# Mutations at the interface between an antibody Fv and HyaE

The target is the hydrogenase-1 operon protein HyaE of *Escherichia coli*.

Target sequence: MSNDTPFDALWQRMLARGWTPVSESRLDDWLTQAPDGVVLLSSDPKRTPEVSDNPVMIGELLREFPDYTWQVAIADLEQSEAIGDRFGVFRFPATLVFTGGNYRGVLNGIHPWAELINLMRGLVEPQQERAS

Starting Fv, numbered sequentially along each chain: VH: QVQLVQSGAEVKKPGASVKVSCKASGYTSIYSVVHWVRQAPGQGLEWMGRILISSGSTKYAPRLQDRVTMTRDTSTSTVYMELSSLRSEDTAVYYCARYDEEGNMYWGQGTTVTVSS VL: DVVMTQSPLSLPVTLGQPASISCKSSQSLQVTKDINFLNWFQQRPGQSPRRLIYWASNRASGVPDRFSGSGSGTDFTLKISRVEAEDVGVYYCMQTYQKPYTFGQGTRLEIK

Here is the predicted structure of the unmutated complex.
Amino acid sequence: MSNDTPFDALWQRMLARGWTPVSESRLDDWLTQAPDGVVLLSSDPKRTPEVSDNPVMIGELLREFPDYTWQVAIADLEQSEAIGDRFGVFRFPATLVFTGGNYRGVLNGIHPWAELINLMRGLVEPQQERAS
Amino acid sequence: QVQLVQSGAEVKKPGASVKVSCKASGYTSIYSVVHWVRQAPGQGLEWMGRILISSGSTKYAPRLQDRVTMTRDTSTSTVYMELSSLRSEDTAVYYCARYDEEGNMYWGQGTTVTVSS
Amino acid sequence: DVVMTQSPLSLPVTLGQPASISCKSSQSLQVTKDINFLNWFQQRPGQSPRRLIYWASNRASGVPDRFSGSGSGTDFTLKISRVEAEDVGVYYCMQTYQKPYTFGQGTRLEIK
């Protein structure tokens, strides 16, 4: 794999973490095998330089929720838009969050650490608090 | 807030091509998608395909795959749908639909394409 | 292709009464335990379509709460709790589970 662009470099760092590439067409199969999972939808660091730290931030975020056995999928720029269309996600980068085989929601964009922790906590708390 | 304005009505002969434009105004994201849907007179809705704005990647309905081309110009916030080798059954209103960053869906006003000899 | 079948195709309703429209898919539209990729659209006479419901049961922004969606897997229902004159039009279900996306045939709602 070439590191010809800033995104190529980011992609290689994500692969080096052992995270799994997915496409829109393969996502459902991956979700079957990853009931506690996150799907990282990428943004181009050429346009949004701060996304280069996103892999570290997500890795640290997941450590703060150790009751789950997290698996991580990553999508390249094209597949991120395709998956985003399906899930109604049009702000990037984004992280789709699943627990117990249920979709919990999305973390849109880049957040300060304290805010990110609170957003994630709101997503993974027991559902008895949700109202439709 | 977001508005989609489509190009005007077209009358074409069988065998010709048509290119319909869809211009977004107001706040829009480069990470959006545009879907094209058509509706023949007195008929239901048919999905034609979609284009991802940032990458330009397309997926088309198999029935139209050989005749439809979707493109975009991000500098003008405009997407295009071109349908070639027109037939009388291509007579329809053609709609574009797009999402804002919150996932709200917006539709263009529609473009009537009439194919007659 | 996923075939979407609506019933009824014509629905005359008295003002103020409830209405119910069924949509059945030829295969499951369920991805996770709680997401079904089924949408409902309204098209008033002479207008562009408008999304009412996404993921089977979520109302789109600005849609009155008299509209509700339910169902999972292959069987879905749109309900209007109290029909108003402005509800006249054609209603379509649409699956976004897999490409090509497909619509039901439409249900024409009329005031009798």

All structures and binding effects described here are computed predictions rather than measurements.

## CDR-L1 and the target's G100–Y103 segment

The predicted binding call for VL I35L is no change, so the starting design remains the baseline. Leucine rests against target F87 and Y103 as isoleucine does. Neighbouring VL D34 loses its contacts with target N102 and Y103, while VH R50 gains a salt bridge to target E24, which may compensate.

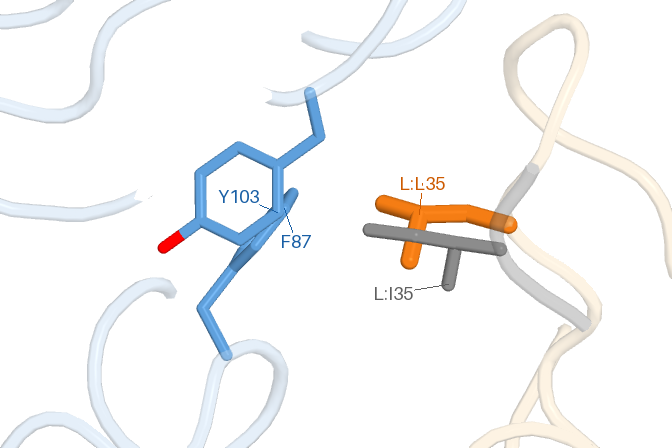
VL I35L beside target F87 and Y103, with the old side chain in gray, the new one in orange and target residues in blue. Throughout, dashed lines are the polar contacts of just the one model drawn; the text follows the consensus of the predictions, so the two can differ.

The modelled interface after VL K33Q is plausibly as stable as before, and the baseline stands. Glutamine gives up packing against target N102 but preserves the hydrogen bonds to the backbone of target G100 and G101, suggesting that this loop does not require a positive partner.

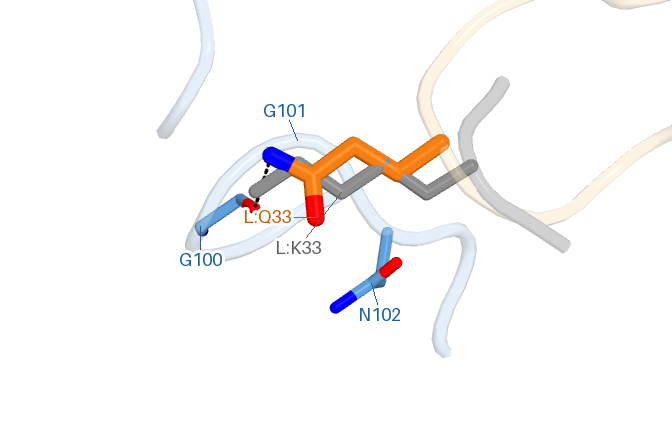
VL K33Q with target G100, G101 and N102.

In CDR-L1, VL D34H is predicted to weaken binding greatly and is discarded. Aspartate hydrogen-bonds to the backbone of target Y103, whereas histidine bonds to target R130 instead, and VL K33 loses its bond to target G100. The ring probably fits poorly against this strand.

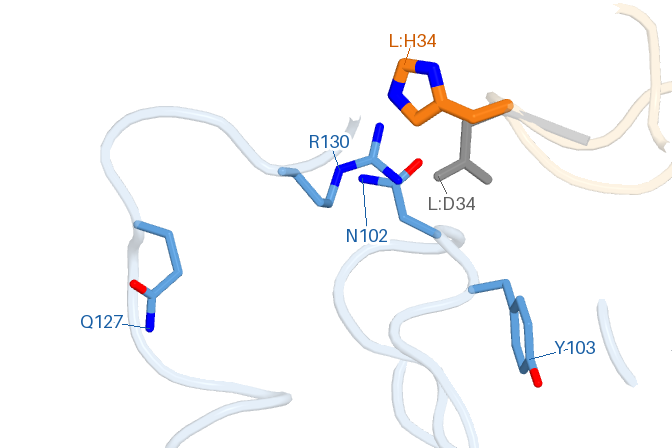
VL D34H with target N102, Y103, Q127 and R130.

## Loops facing the target's E78–F87 region

Once VH Y31M + VH S55K + VL W55V is introduced, the Fv becomes a weaker predicted binder, and the baseline is retained. VH M31 packs more widely than tyrosine but lacks its hydrogen bond to target S43. VH K55 abandons target E78 and E81, and the small VL V55 no longer reaches target F87 and Y103. Any of these losses could be responsible.

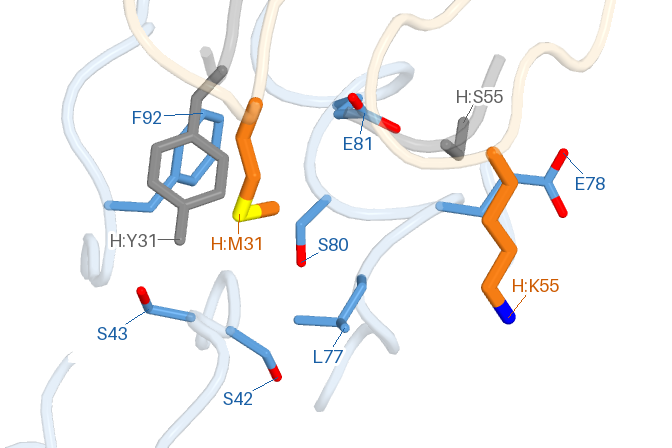
VH Y31M + VH S55K among target residues including S43, L77, E78, E81 and F92.

The computed interaction between HyaE and the VH S32I variant suffers severely, and the mutation is dropped. This CDR-H1 serine only grazes target E81 and F90, while isoleucine presses against both and against target F92. The added bulk seems to displace its neighbours, since VH Y31 leaves target S43 and F92, and VH V33 leaves target F90.

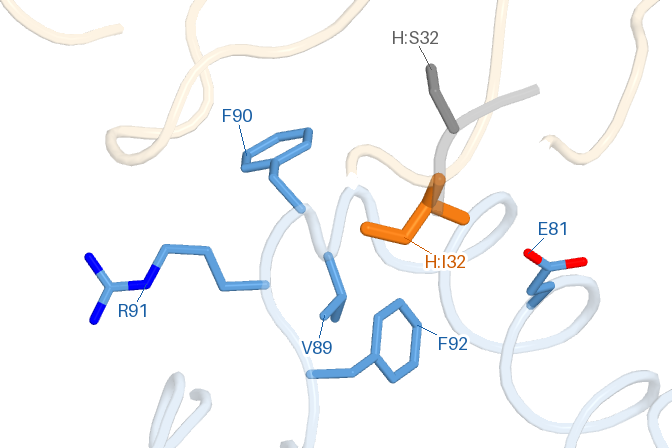
VH S32I with target E81, V89, F90, R91 and F92.

For VL Y97L, in CDR-L3, the binding prediction is essentially unchanged, and tyrosine stays. The hydrogen bond from this residue's backbone to target R86 gives way to a glancing contact, a loss possibly offset by a new salt bridge from VH R50 to target E24.

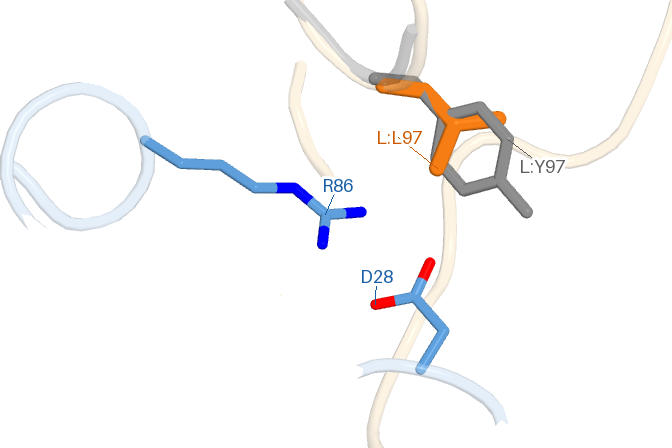
VL Y97L with target D28 and R86.

After VH L52H + VL V31I + VL Y97R, the modelled interface is plausibly less stable, and none is kept. VH H52 still lies against target E81 and A82, and VL I31 extends to target L31. VL R97 pairs with target D28 but brings positive charge close to target R86. That repulsion may contribute, as may the lost hydrogen bond from VH H35 to target D85, but the mutations cannot be judged separately.

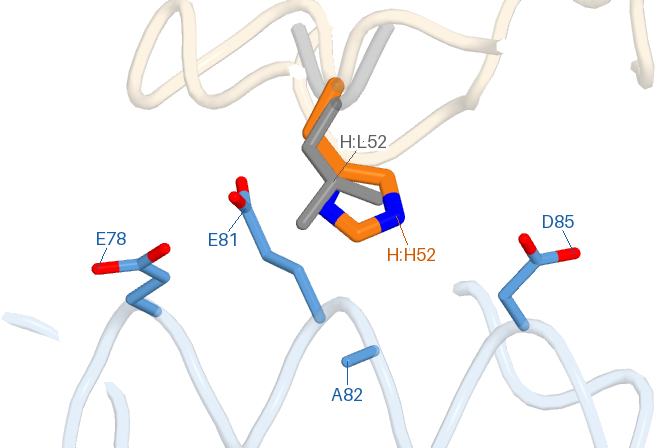
VH L52H with target E78, E81, A82 and D85.

In CDR-H2, VH S54E slightly strengthens predicted binding and enters the baseline. The backbone hydrogen bond to target E81 persists, while the longer side chain packs against that residue and forms a salt bridge with target R47. Charge pairing is a likely source of the small gain.

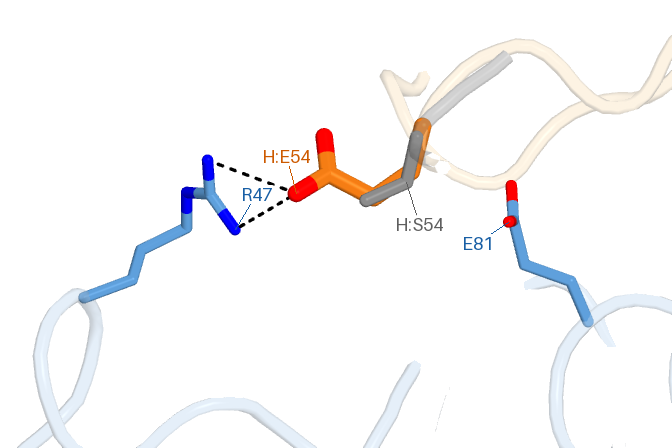
VH S54E with target R47 and E81.

## Contacts across the VH and VL surfaces

Once VL I35L is introduced alongside VH E54, the Fv is expected to bind more weakly, so isoleucine stays. Leucine again contacts target F87 and Y103, but VL K33 releases target G101, and VH E54 approaches the like-charged target D44. The local packing does not explain why a previously neutral mutation is now costly.

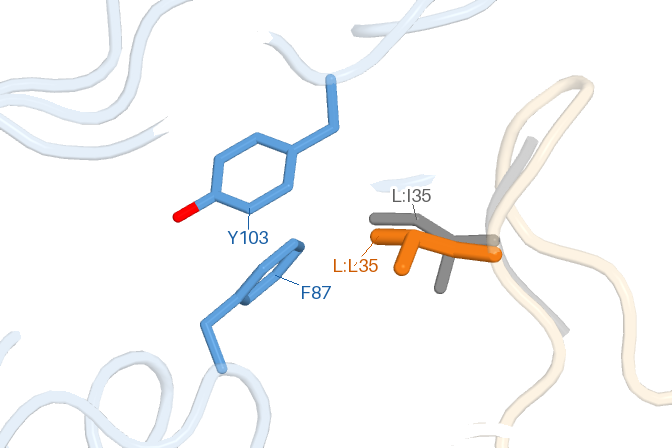
VL I35L with target F87 and Y103.

The predicted strength of the interaction with the VH S55R variant is about the same, leaving the baseline in place. Arginine replaces serine's hydrogen bonds to target E81 with a salt bridge and reaches target S43 and F92. The Fv also shifts, and new VH R50 salt bridges may be balanced by lost CDR-H1 contacts.

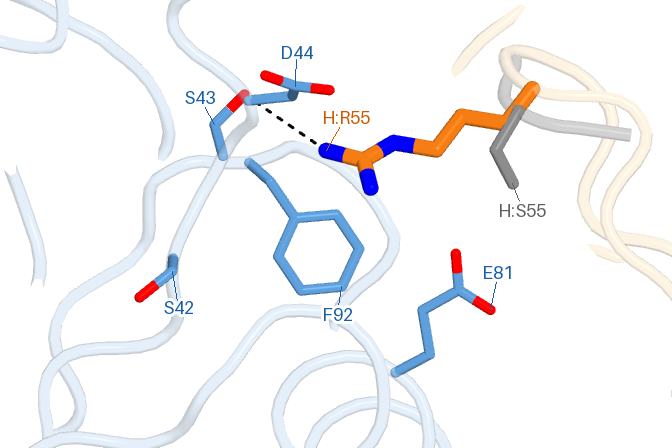
VH S55R with target S42, S43, D44, E81 and F92, the old binder superimposed on the new pose.

The computed binding call for VH G103M + VL D34N + VL Y97L is a loss, and the variant is set aside. Methionine in CDR-H3 settles against target G88, VL N34 adds packing with target Y103, and VL L97 keeps the backbone bond to target R86. However, the Fv moves, and CDR-H1 loses contacts with target R47 and F92. Replacing a flexible glycine could cause this, although no variant tests that alone.

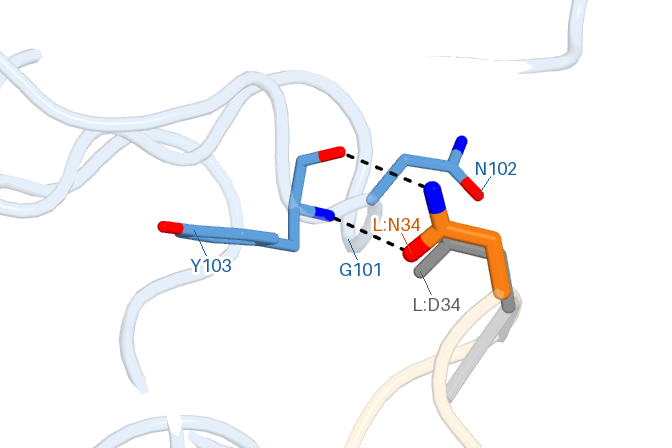
VL D34N with target G101, N102 and Y103.

With VH I30D, the modelled interface is plausibly as stable as the baseline, which is retained. Packing against target R47 becomes a salt bridge. Because VH E54 already pairs with that arginine, another carboxylate may add little.

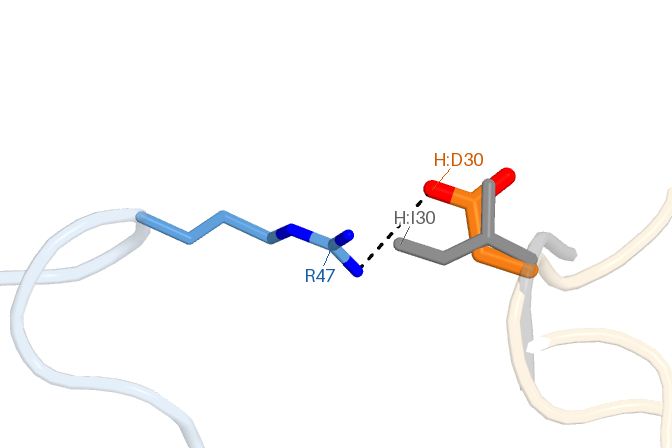
VH I30D with target R47.

In CDR-L1, VL V31Q weakens predicted binding and is not adopted. Glutamine exchanges valine's packing against target D28 for a hydrogen bond. This apparently fails to offset the separation of VL T32 from target F98 and of VH E54 from target R47.

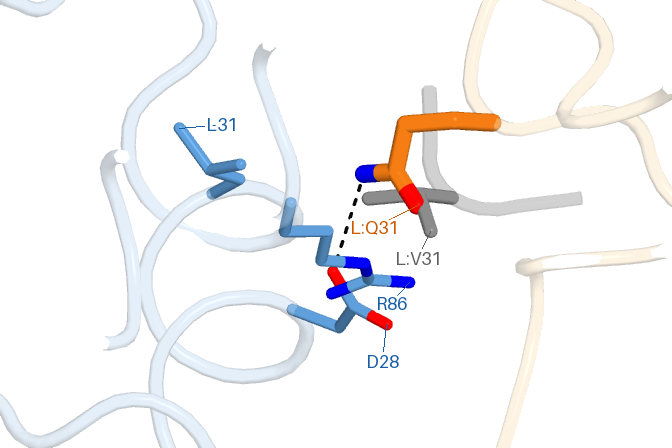
VL V31Q with target D28, L31 and R86.

## The surface around target F87 and Y103

Once VL D34N is introduced by itself, the Fv becomes a tighter predicted binder and the new baseline. Asparagine keeps the contact with target N102 and the bond to the backbone of target Y103, and now also packs against Y103. A neutral amide is probably easier to bury here than a carboxylate. Its companions in the earlier combination appear to mask this benefit.

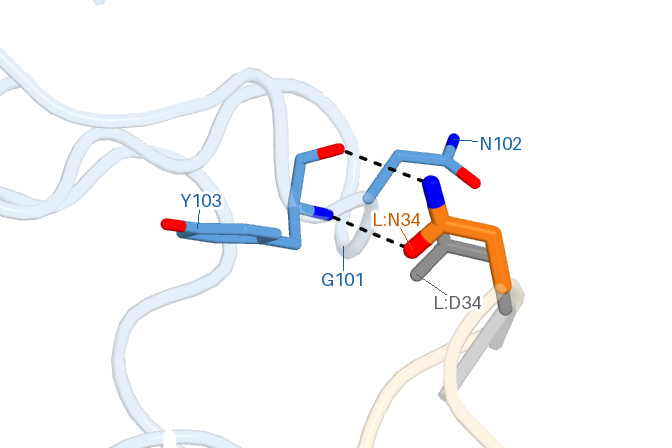
VL D34N beside target G101, N102 and Y103.

The modelled interaction between HyaE and the VL F37L variant suffers, so the baseline holds. This CDR-L1 phenylalanine spans target R86 and F87, but leucine reaches only R86. The lost aromatic contact may matter, as may the loosening of VH from target F90 and R91.

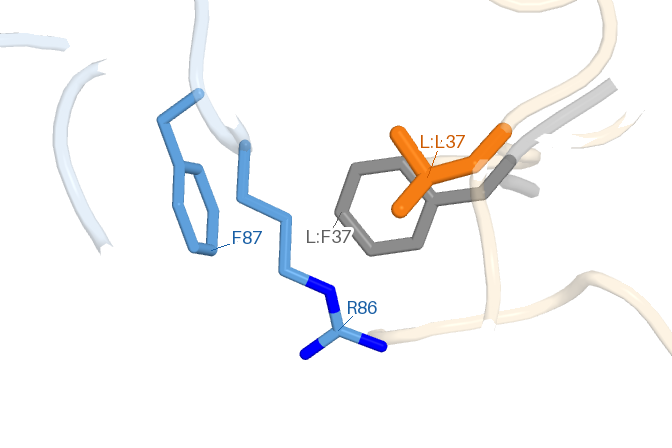
VL F37L with target R86 and F87.

The predicted binding call for VH Y99Q + VL I35L + VL F37L is a gain, and all three join the baseline. Glutamine in CDR-H3 maintains tyrosine's packing against target F90, while VL L35 loses target Y103 and VL L37 loses target F87. The benefit may arise elsewhere, as VH Y31 moves onto target F90 and R91 and VH R50 pairs with target D85. Neither leucine helps alone, and VH Y99Q is never tested singly, so the credit belongs to the combination.

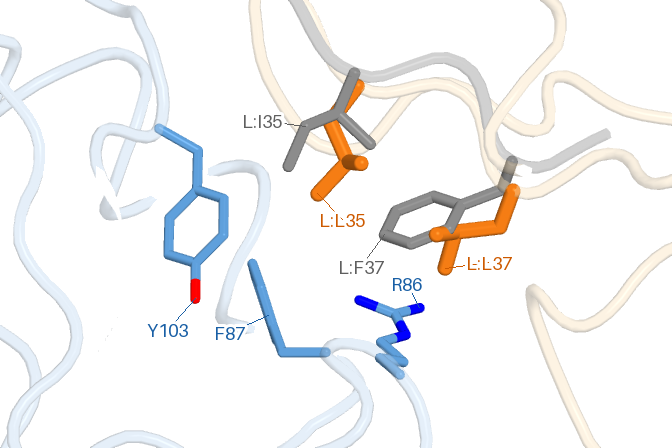
VL I35L + VL F37L with target R86, F87 and Y103.

The computed interface after VL K33D is plausibly no more or less stable, and lysine stays. Aspartate loses the hydrogen bonds to target G100 and G101 and only brushes the loop. A new backbone bond from VL N34 to target N102 may make up the difference.

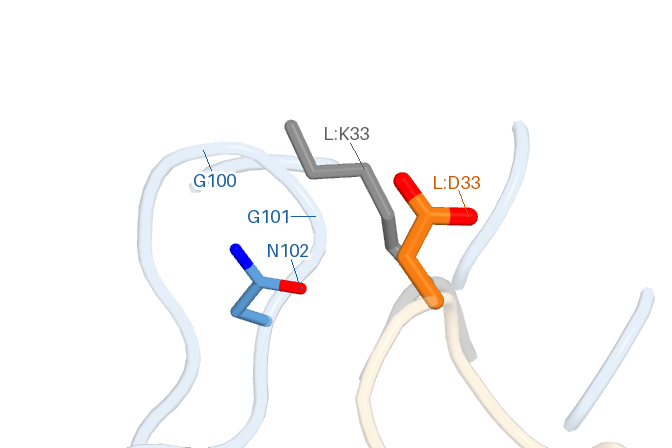
VL K33D with target G100, G101 and N102.

## The interface as a whole

The best design carries VH S54E + VH Y99Q + VL D34N + VL I35L + VL F37L. It is predicted to bind far better than the starting Fv, and its interface is modelled with confidence.

Final sequence: VH: QVQLVQSGAEVKKPGASVKVSCKASGYTSIYSVVHWVRQAPGQGLEWMGRILIESGSTKYAPRLQDRVTMTRDTSTSTVYMELSSLRSEDTAVYYCARQDEEGNMYWGQGTTVTVSS VL: DVVMTQSPLSLPVTLGQPASISCKSSQSLQVTKNLNLLNWFQQRPGQSPRRLIYWASNRASGVPDRFSGSGSGTDFTLKISRVEAEDVGVYYCMQTYQKPYTFGQGTRLEIK

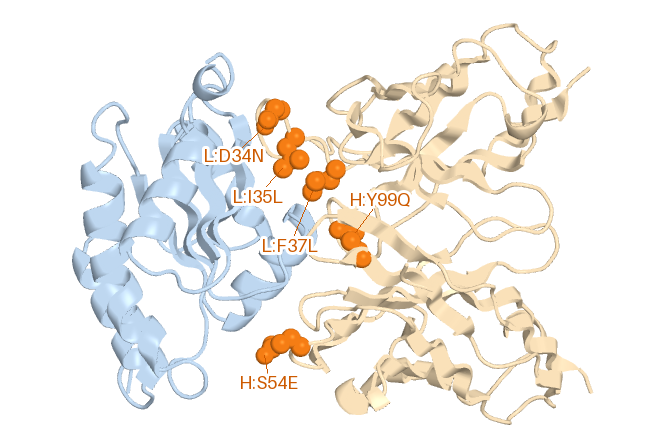
The final complex, with HyaE in pale blue, the Fv in pale orange and side chains that differ from the start as orange spheres.

The predictions favor a binder that covers HyaE's aromatic residues and complements the charges around them. VH Y31, V33, L52 and Q99 gather around target F90. Basic VH R50 and VL K99 pair with target D85, VH K59 with target E78, and acidic VH E101 with target R91, while the small hydroxyl side chains of VH S55 and S57 bond to target E81. Glutamate at VH 54 helps slightly when introduced, although its salt bridge is absent from the final model.

In VL, the predictions favor a compact, neutral amide at position 34 against the backbone of target Y103. Hydrophobic side chains at VL 35, 37 and 55 cover target R86, F87 and Y103, with leucines at 35 and 37 favored only in combination with VH Y99Q. VL 33 tolerates neutral or acidic replacements, and VL 97 tolerates leucine.

The predictions weigh most heavily against added bulk at VH 32 and histidine at VL 34, and also against glutamine at VL 31. Each makes new contacts, but apparently at the expense of those its neighbours already hold.